# Designing a minibinder for a Bacteroides discoidin domain

A lone tyrosine marks this binding site, sitting on a loop just past the end of a strand, with leucines and charged residues nearby. The target is a discoidin domain-containing protein from Bacteroides uniformis, and the binder is a 78-residue minibinder.

Target sequence: MLTARLFDGEKPIGKSLHLRTDYHKGIGKKITYAPGGRYYQHKEVYKGGGDAGLLDGLRGGKSYMDGRWQDFCPNDLDAIIDLGEVTAIHRVMANFMQIRTPQVFLPAKVEVWASVDGKNFTLLGSDICSEEEAGKDVIFRDFGWIGTPTEARYVRFHAIQGKKQFLFTDEIVIQ

Starting design: MSILELLRRLIYYIAKYIETRDPKYLDEIESTLLKILRKNYPELSEEEIEKKAKETMKILEEQMKDPEANGNRIEIIV

Modelled complex:
């Protein structure tokens, strides 16, 4: 979890900065969004670092307004990440929030696909939102795939809308 | 530039150094860290800022040697 809170040891002093990030293979890599998958933005704060913001290593807090979350509405999040070379991956995950009052909902399903050539993609797995999770007022839930190490250069992350309202996520972590 | 944008830049250069081991990225990490420290501690002299940066770089370089040994976590407090 990335933290930008500032401390000096156990007590705050002015604006001590606490940086914590989890290195992953996707940081700084190229990400491309499917046509119509990008949100037509009504607020700058929801851009979460712009087109590259899902691969910037910064994680969001509890507020979708903290500048670290990126929204998709009403279209799916459907992105292809080019890792730059074929490498082994075993985990592809993104965190989504649900806060029902402002119409922020979990995806119905996430599919993760992989490719070595950028043309032929194989489904690695899917992660389906349960009825229990969909019914919660407030929840943060990781969606994706964990499996045996698989050779990939390209990763497609597809979060399929359930309610066709706001999807908010902060980072696509590829390990 | 905001602290948030500087943190994005710092993380980017950390990731590039881990991936490539090109020492130019250590220079970029330190340069970005200096900008963060100057913004966060406007009351400190340049000498004090440079000292904090060097101490912090030492911690970062140790963590970056083998990120998997610490669960890929990179963590500093400044």
């Amino acid at each position: 979890m990335l933290t930008a809170r500032l401390f000096d040891g156990e007590k705050p002093i002015g604006k001590s900065l606490h940086l914590r990030t989890d290195y992953h293979k996707g940081i700084g890599k190229k990400i491309t969004y499917a046509p119509g998958g990008r949100y037509y933005q009504h607020k700058e704060v929801y851009k979460g670092g712009g087109d590259a913001g899902l691969l910037d290593g910064l994680r969001g807090g509890k507020s979708y307004m903290d500048g670290r979350w990126q929204d998709f509405c009403p279209n799916d999040l459907d992105a292809i990440i080019d890792l730059g070379e074929v490498t082994a991956i075993h985990r592809v995950m993104a965190n989504f929030m649900q806060i029902r009052t402002p119409q922020v909902f979990l995806p119905a399903k996430v599919e993760v696909w992989a490719s070595v050539d950028g043309k032929n993609f194989t489904l690695l797995g899917s992660d389906i939102c349960s009825e229990e999770e969909a019914g919660k007022d407030v929840i943060f839930r990781d969606f994706g795939w964990i499996g045996t190490p698989t050779e990939a250069r390209y990763v497609r992350f597809h979060a399929i809308q359930g309610k066709k309202q706001f999807l908010f996520t902060d980072e696509i972590v590829i390990q | 530039m905001s602290i948030l944008e500087l943190l994005r830049r710092l993380i980017y250069y950390i990731a590039k150094y881990i991936e490539t081991r090109d020492p130019k990225y250590l220079d970029e990490i330190e340069s970005t860290l200096l900008k963060i420290l100057r913004k966060n501690y406007p009351e400190l002299s340049e000498e004090e800022i440079e000292k904090k940066a060097k101490e912090t770089m030492k911690i970062l370089e140790e963590q970056m040697k083998d990120p998997e040994a610490n669960g890929n976590r990179i963590e500093i407090i400044v």

The binder lays its first helix across the site and pairs its final strand with the target's strand. Every structure and effect on binding here is a computer model's judgment, not a measurement. Each trial builds on the working design, the best so far, and is compared with it.

## 1. N72H

Binder N72 rests against target Y23, and their backbones share a hydrogen bond. So if I introduce N72H, does binding go down?

Prediction: Yes, it drops. Histidine keeps both interactions, so the contacts don't explain the loss. N72 stays.

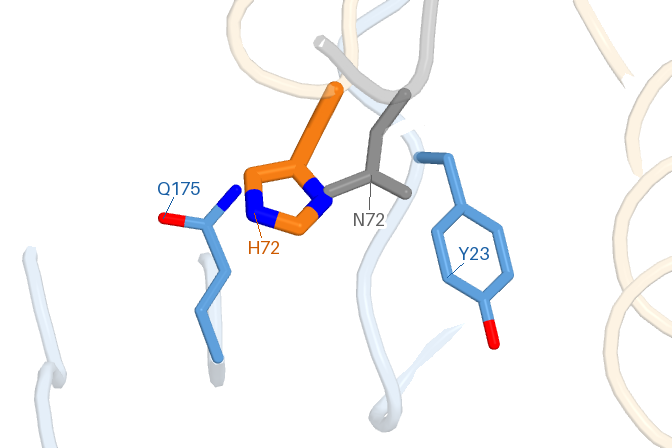
N72H near target Y23 and Q175, with the old side chain gray, the new one orange and target residues blue. Each close-up shows one of several predicted models, with close polar atoms joined by dashes; the text follows the consensus of the predictions, so the two can differ.

## 2. N40H and V78L

In the binder's second helix, N40 hydrogen-bonds to the backbone of target K15. At the binder's end, V78 pairs with and leans on target L17. How's binding affected by N40H and V78L?

Prediction: Positively. Those contacts survive, and H40 also reaches target L17. Fuller cover of that leucine may help, though neither change is tested alone. Both join the working design.

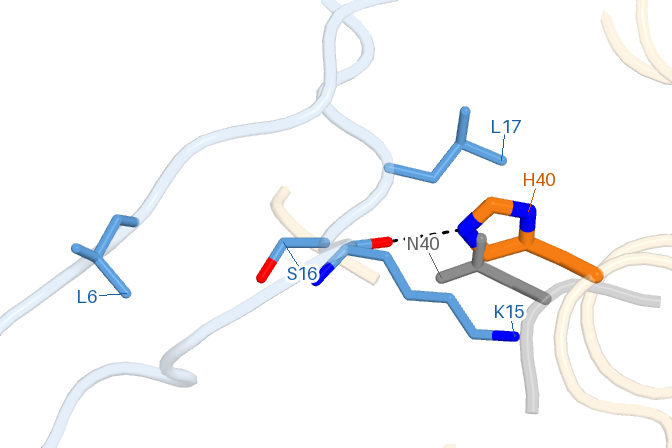
N40H beside target K15, S16 and L17.

## 3. L4V, L7E and L44W

On the binder's first helix, L4 touches target L58 and R68, while L7 touches target L2 and L19. Binder loop residue L44 has no lasting contact. Do L4V, L7E and L44W make this a weaker binder?

Prediction: No, binding is about the same. V4 only grazes its partners, E7 keeps target L19 and forms a salt bridge with target R68, and W44 finds no partner. The new charge pair may offset lost packing. None is kept.

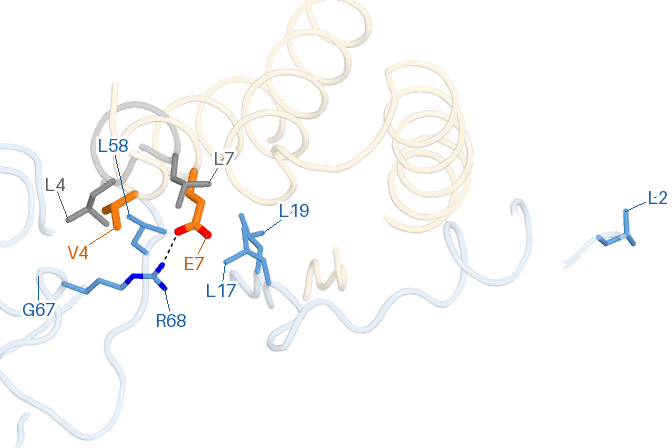
L7E and L4V near target L19, L58 and R68.

## 4. A15V and R73Q

Binder A15, on the first helix, nestles against target Y23 and I27. On the binder's strand, R73 forms a salt bridge with target D22 but lies against the similarly charged target R20. If I introduce A15V and R73Q, does binding go down?

Prediction: Yes, it drops sharply. V15 keeps the same neighbors, while Q73 hydrogen-bonds to target D22. Crowding by the branched valine or loss of the salt bridge could be responsible. Both changes are discarded.

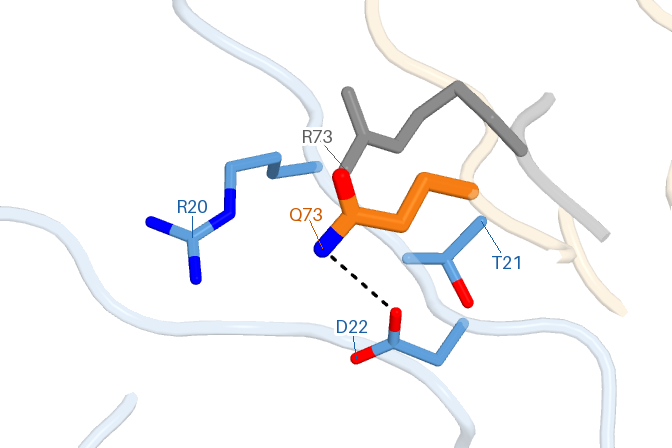
R73Q beside target R20, T21 and D22.

## 5. R8M and A15L

Binder R8, on the first helix, forms a salt bridge with target D56 and touches target L58. Binder A15 sits against target Y23 and I27. How's binding affected by R8M and A15L?

Prediction: Very negatively. The model can no longer place the binder reliably, so new contacts can't be read. A lost charge at position 8 and extra bulk at 15 are both plausible causes. Neither change is kept.

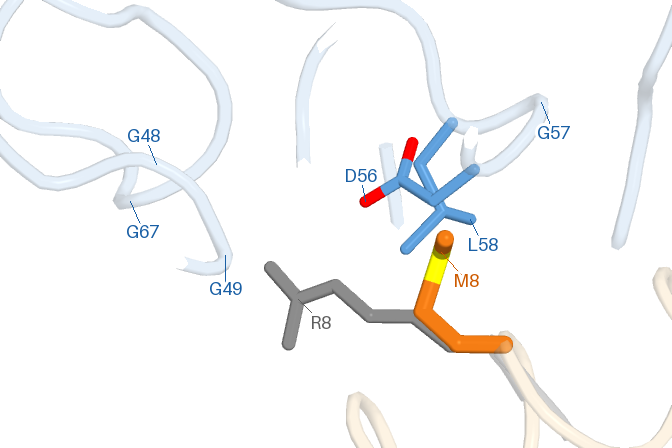
R8M laid onto the earlier design's pose, near target D56, L58 and G67.

## 6. L7E

Binder L7 lies against target L2 and L19. Does L7E alone make this a weaker binder?

Prediction: No, binding is essentially unchanged. Glutamate again touches target L19 and pairs with target R68, apparently an even trade of hydrophobic contact for charge attraction. L7 stays.

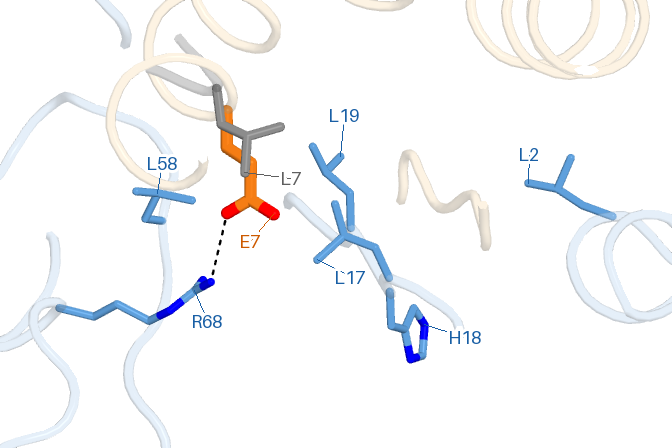
L7E near target L2, L19 and R68.

## 7. E43S

Binder loop residue E43 makes a salt bridge with target K15. So if I introduce E43S, does binding go down?

Prediction: No, it holds steady. Serine has no lasting contact, suggesting that the bridge adds little, as is common where water competes for the charges. The working design keeps E43.

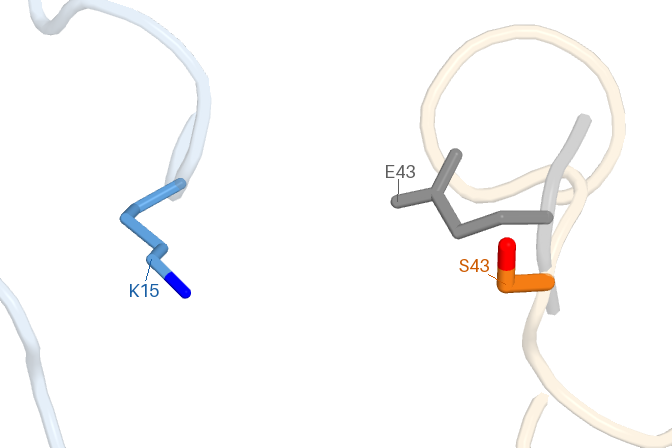
E43S near target K15.

## 8. P67I

P67 sits in a binder loop with no consistent hold on the target. How's binding affected by P67I?

Prediction: Positively. Isoleucine just brushes target Y23. That hydrophobic touch may help, or removing proline may let the loop settle differently. The change carries forward.

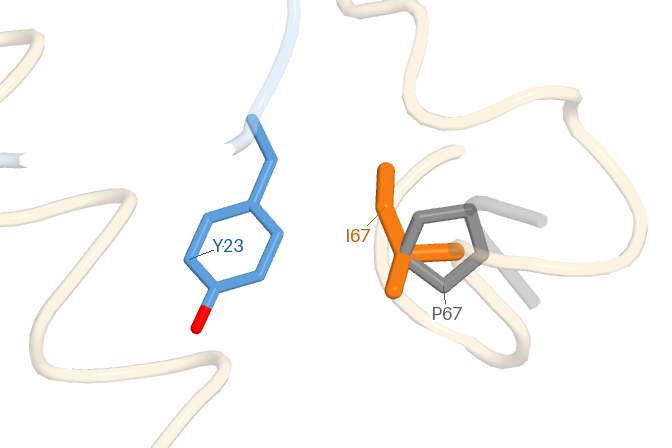
P67I near target Y23.

## 9. L7M, E19D and P42W

Binder L7 now touches target L6 and L19. Further along the helix, E19 touches and hydrogen-bonds to target Y23 and forms a salt bridge with target K29. Binder loop residue P42 has no regular partner. Do L7M, E19D and P42W make this a weaker binder?

Prediction: No, a stronger one. M7 reaches target L17, L19 and L58, and binder I3 gains contact with target L17. D19 keeps target Y23 but loses the bridge, while W42 stays unengaged. Flexible methionine may fit the leucine patch better, though its share isn't isolated. All three enter the working design.

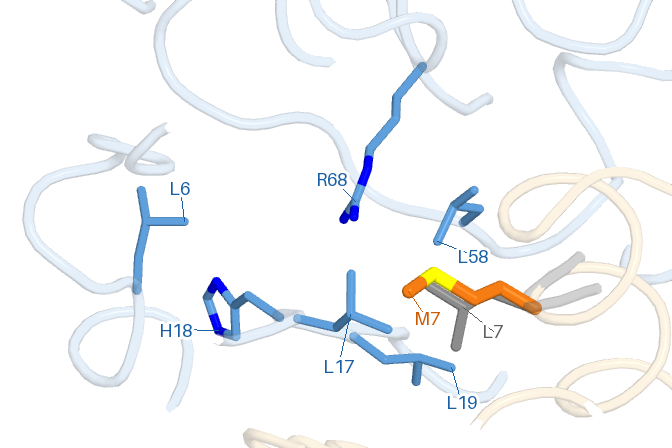
L7M among target L17, L19 and L58.

## 10. A15L and D19Y

Binder A15 contacts target Y23 and I27, and binder D19 hydrogen-bonds to that tyrosine. If I introduce A15L and D19Y, does binding go down?

Prediction: Yes, it falls steeply. The binder shifts its pose, with Y19 now against target Y23 and I27, and L15 skimming target T21 and L58. The larger side chains probably don't fit the earlier arrangement. Neither is kept.

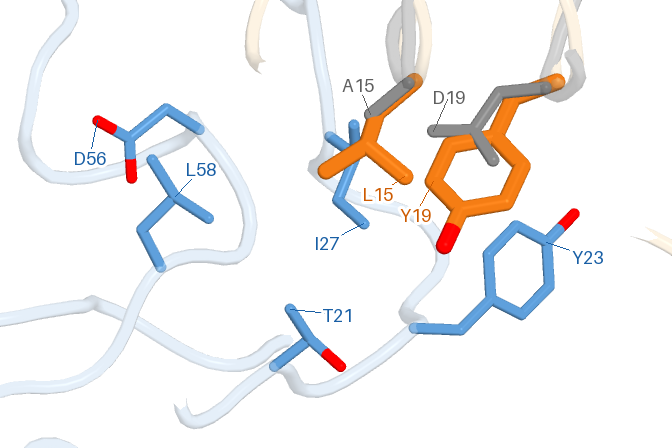
D19Y and A15L near target T21, Y23, I27 and L58, with the old binder laid onto the new pose.

## 11. M7E, L44W and E47K

Binder M7 spans target L17, L19 and L58. The binder's L44 and third-helix E47 have no persistent contacts. How's binding affected by M7E, L44W and E47K?

Prediction: Negatively. E7 bridges to target R68 but loses target L17, W44 meets target F7 and P12, and K47 has no partner. The new contacts may not repay the loss of methionine's packing, though the causes can't be separated. The working design stands.

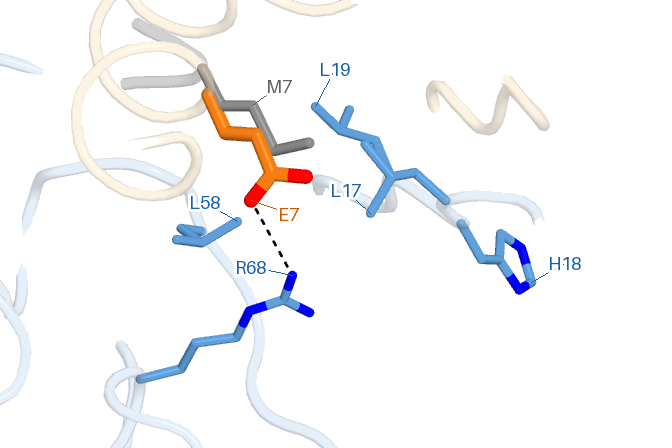
M7E near target L17, L19, L58 and R68.

## 12. L4V, M7E and N72G

Binder L4 touches target G67 and R68, binder M7 covers the leucine patch, and binder N72 leans on target Y23. Do L4V, M7E and N72G make this a weaker binder?

Prediction: Yes, much weaker. V4 retains only target R68. E7 pairs with that arginine but loses target L17 and L58, and G72 keeps just its backbone hydrogen bond. Binder I11 also loses target L19. These packing losses may add up, and all three changes are dropped.

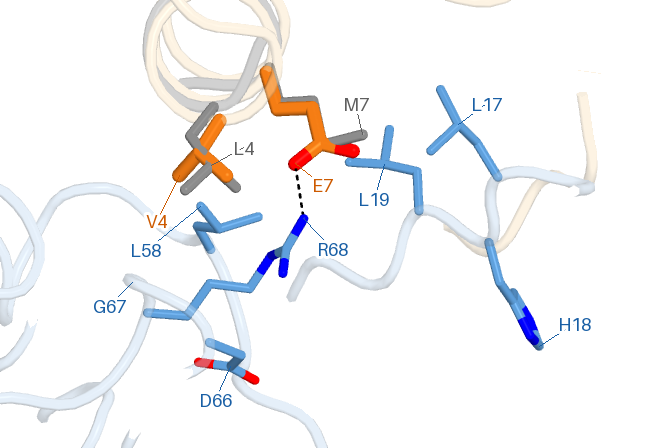
M7E and L4V near target L17, L19, L58, G67 and R68.

## 13. E61K, N72G and I77V

In the binder, third-helix E61 has no lasting contact, N72 rests on target Y23, and strand residue I77 grazes target S16, L17 and H18. So if I introduce E61K, N72G and I77V, does binding go down?

Prediction: No, it holds steady. K61 finds no partner, G72 keeps the backbone bond, and V77 settles against target H18. Either the side chain at 72 matters little or other gains mask its loss. None carries forward.

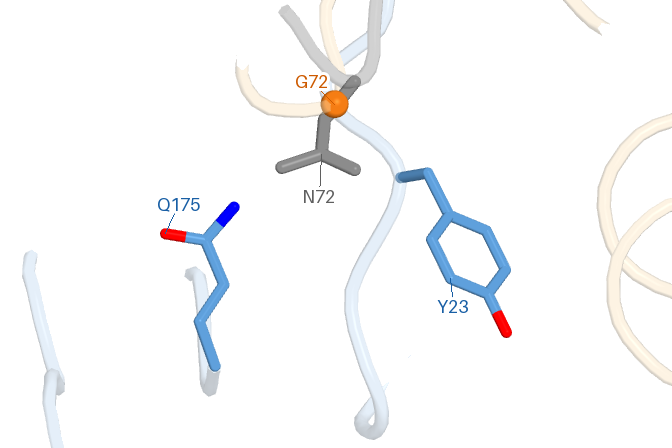
N72G near target Y23 and Q175.

## 14. I76A

On the binder's strand, I76 meets target L19 through both backbone hydrogen bonding and side-chain packing. How's binding affected by I76A?

Prediction: Negatively. Alanine preserves the backbone bond but loses the packing. Although binder L10 now touches target L19, that seems not to replace isoleucine's hydrophobic bulk. I76 stays.

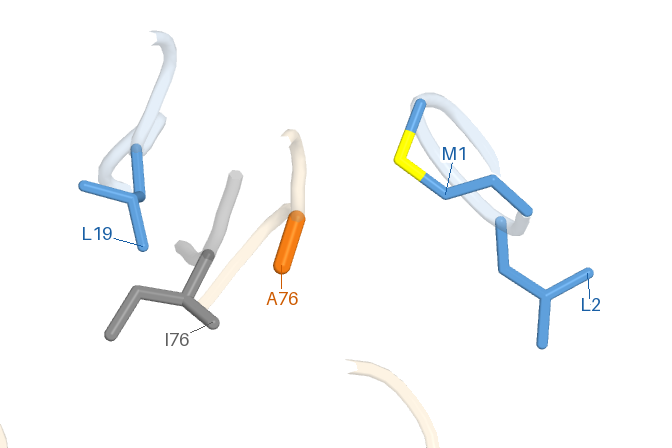
I76A near target M1, L2 and L19.

## 15. R8V

Binder R8 lies against target G49, D56 and L58, forming a salt bridge with the aspartate and a hydrogen bond to the backbone of target G67. Does R8V make this a weaker binder?

Prediction: Yes, far weaker. No dependable pose emerges. Short, uncharged valine can supply neither polar interaction, which suggests that arginine anchors the helix. R8 stays.

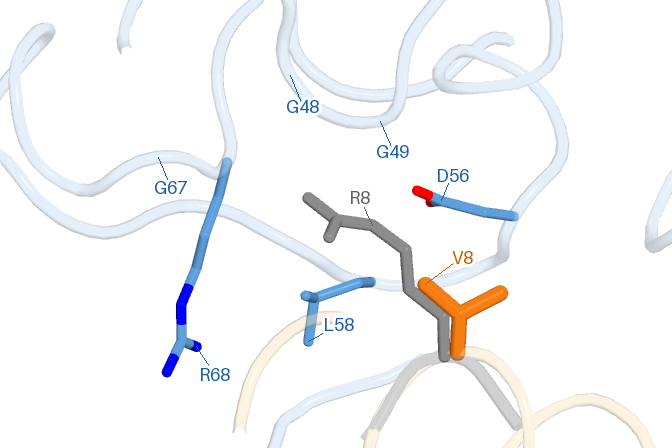
R8V laid onto the earlier design's pose, near target G49, D56, L58 and G67.

## What this target wants

The best design comes from trial 9 and carries L7M, E19D, N40H, P42W, P67I and V78L. It is predicted to bind far better than the start, with a confidently modelled interface.

Final design: MSILELMRRLIYYIAKYIDTRDPKYLDEIESTLLKILRKHYWELSEEEIEKKAKETMKILEEQMKDIEANGNRIEIIL

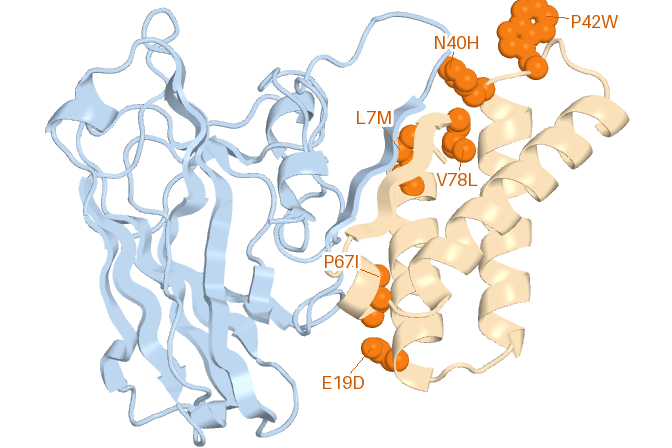
The final complex, with the target pale blue, the binder pale orange and side chains that differ from the start as orange spheres.

The predictions favor arginine at binder position 8, facing target D56, and a substantial hydrophobic side chain at 76, on a strand paired with the target's own. They also favor covering the target's L17, L19 and L58 patch, a job shared by binder M7, I11, H40 and L78, although the changes there were only tested in groups when they won, and I11 was never varied.

Around target Y23, the favored binder has a small alanine at 15, a hydrogen-bonding aspartate at 19, isoleucine at 67 and asparagine rather than histidine at 72. Salt bridges from binder positions 7 and 43 show no net predicted benefit. The predictions argue against giving up binder R8, trimming I76 to alanine or trading M7 for glutamate, and against added bulk at 15, though those last two warnings rest on combined changes.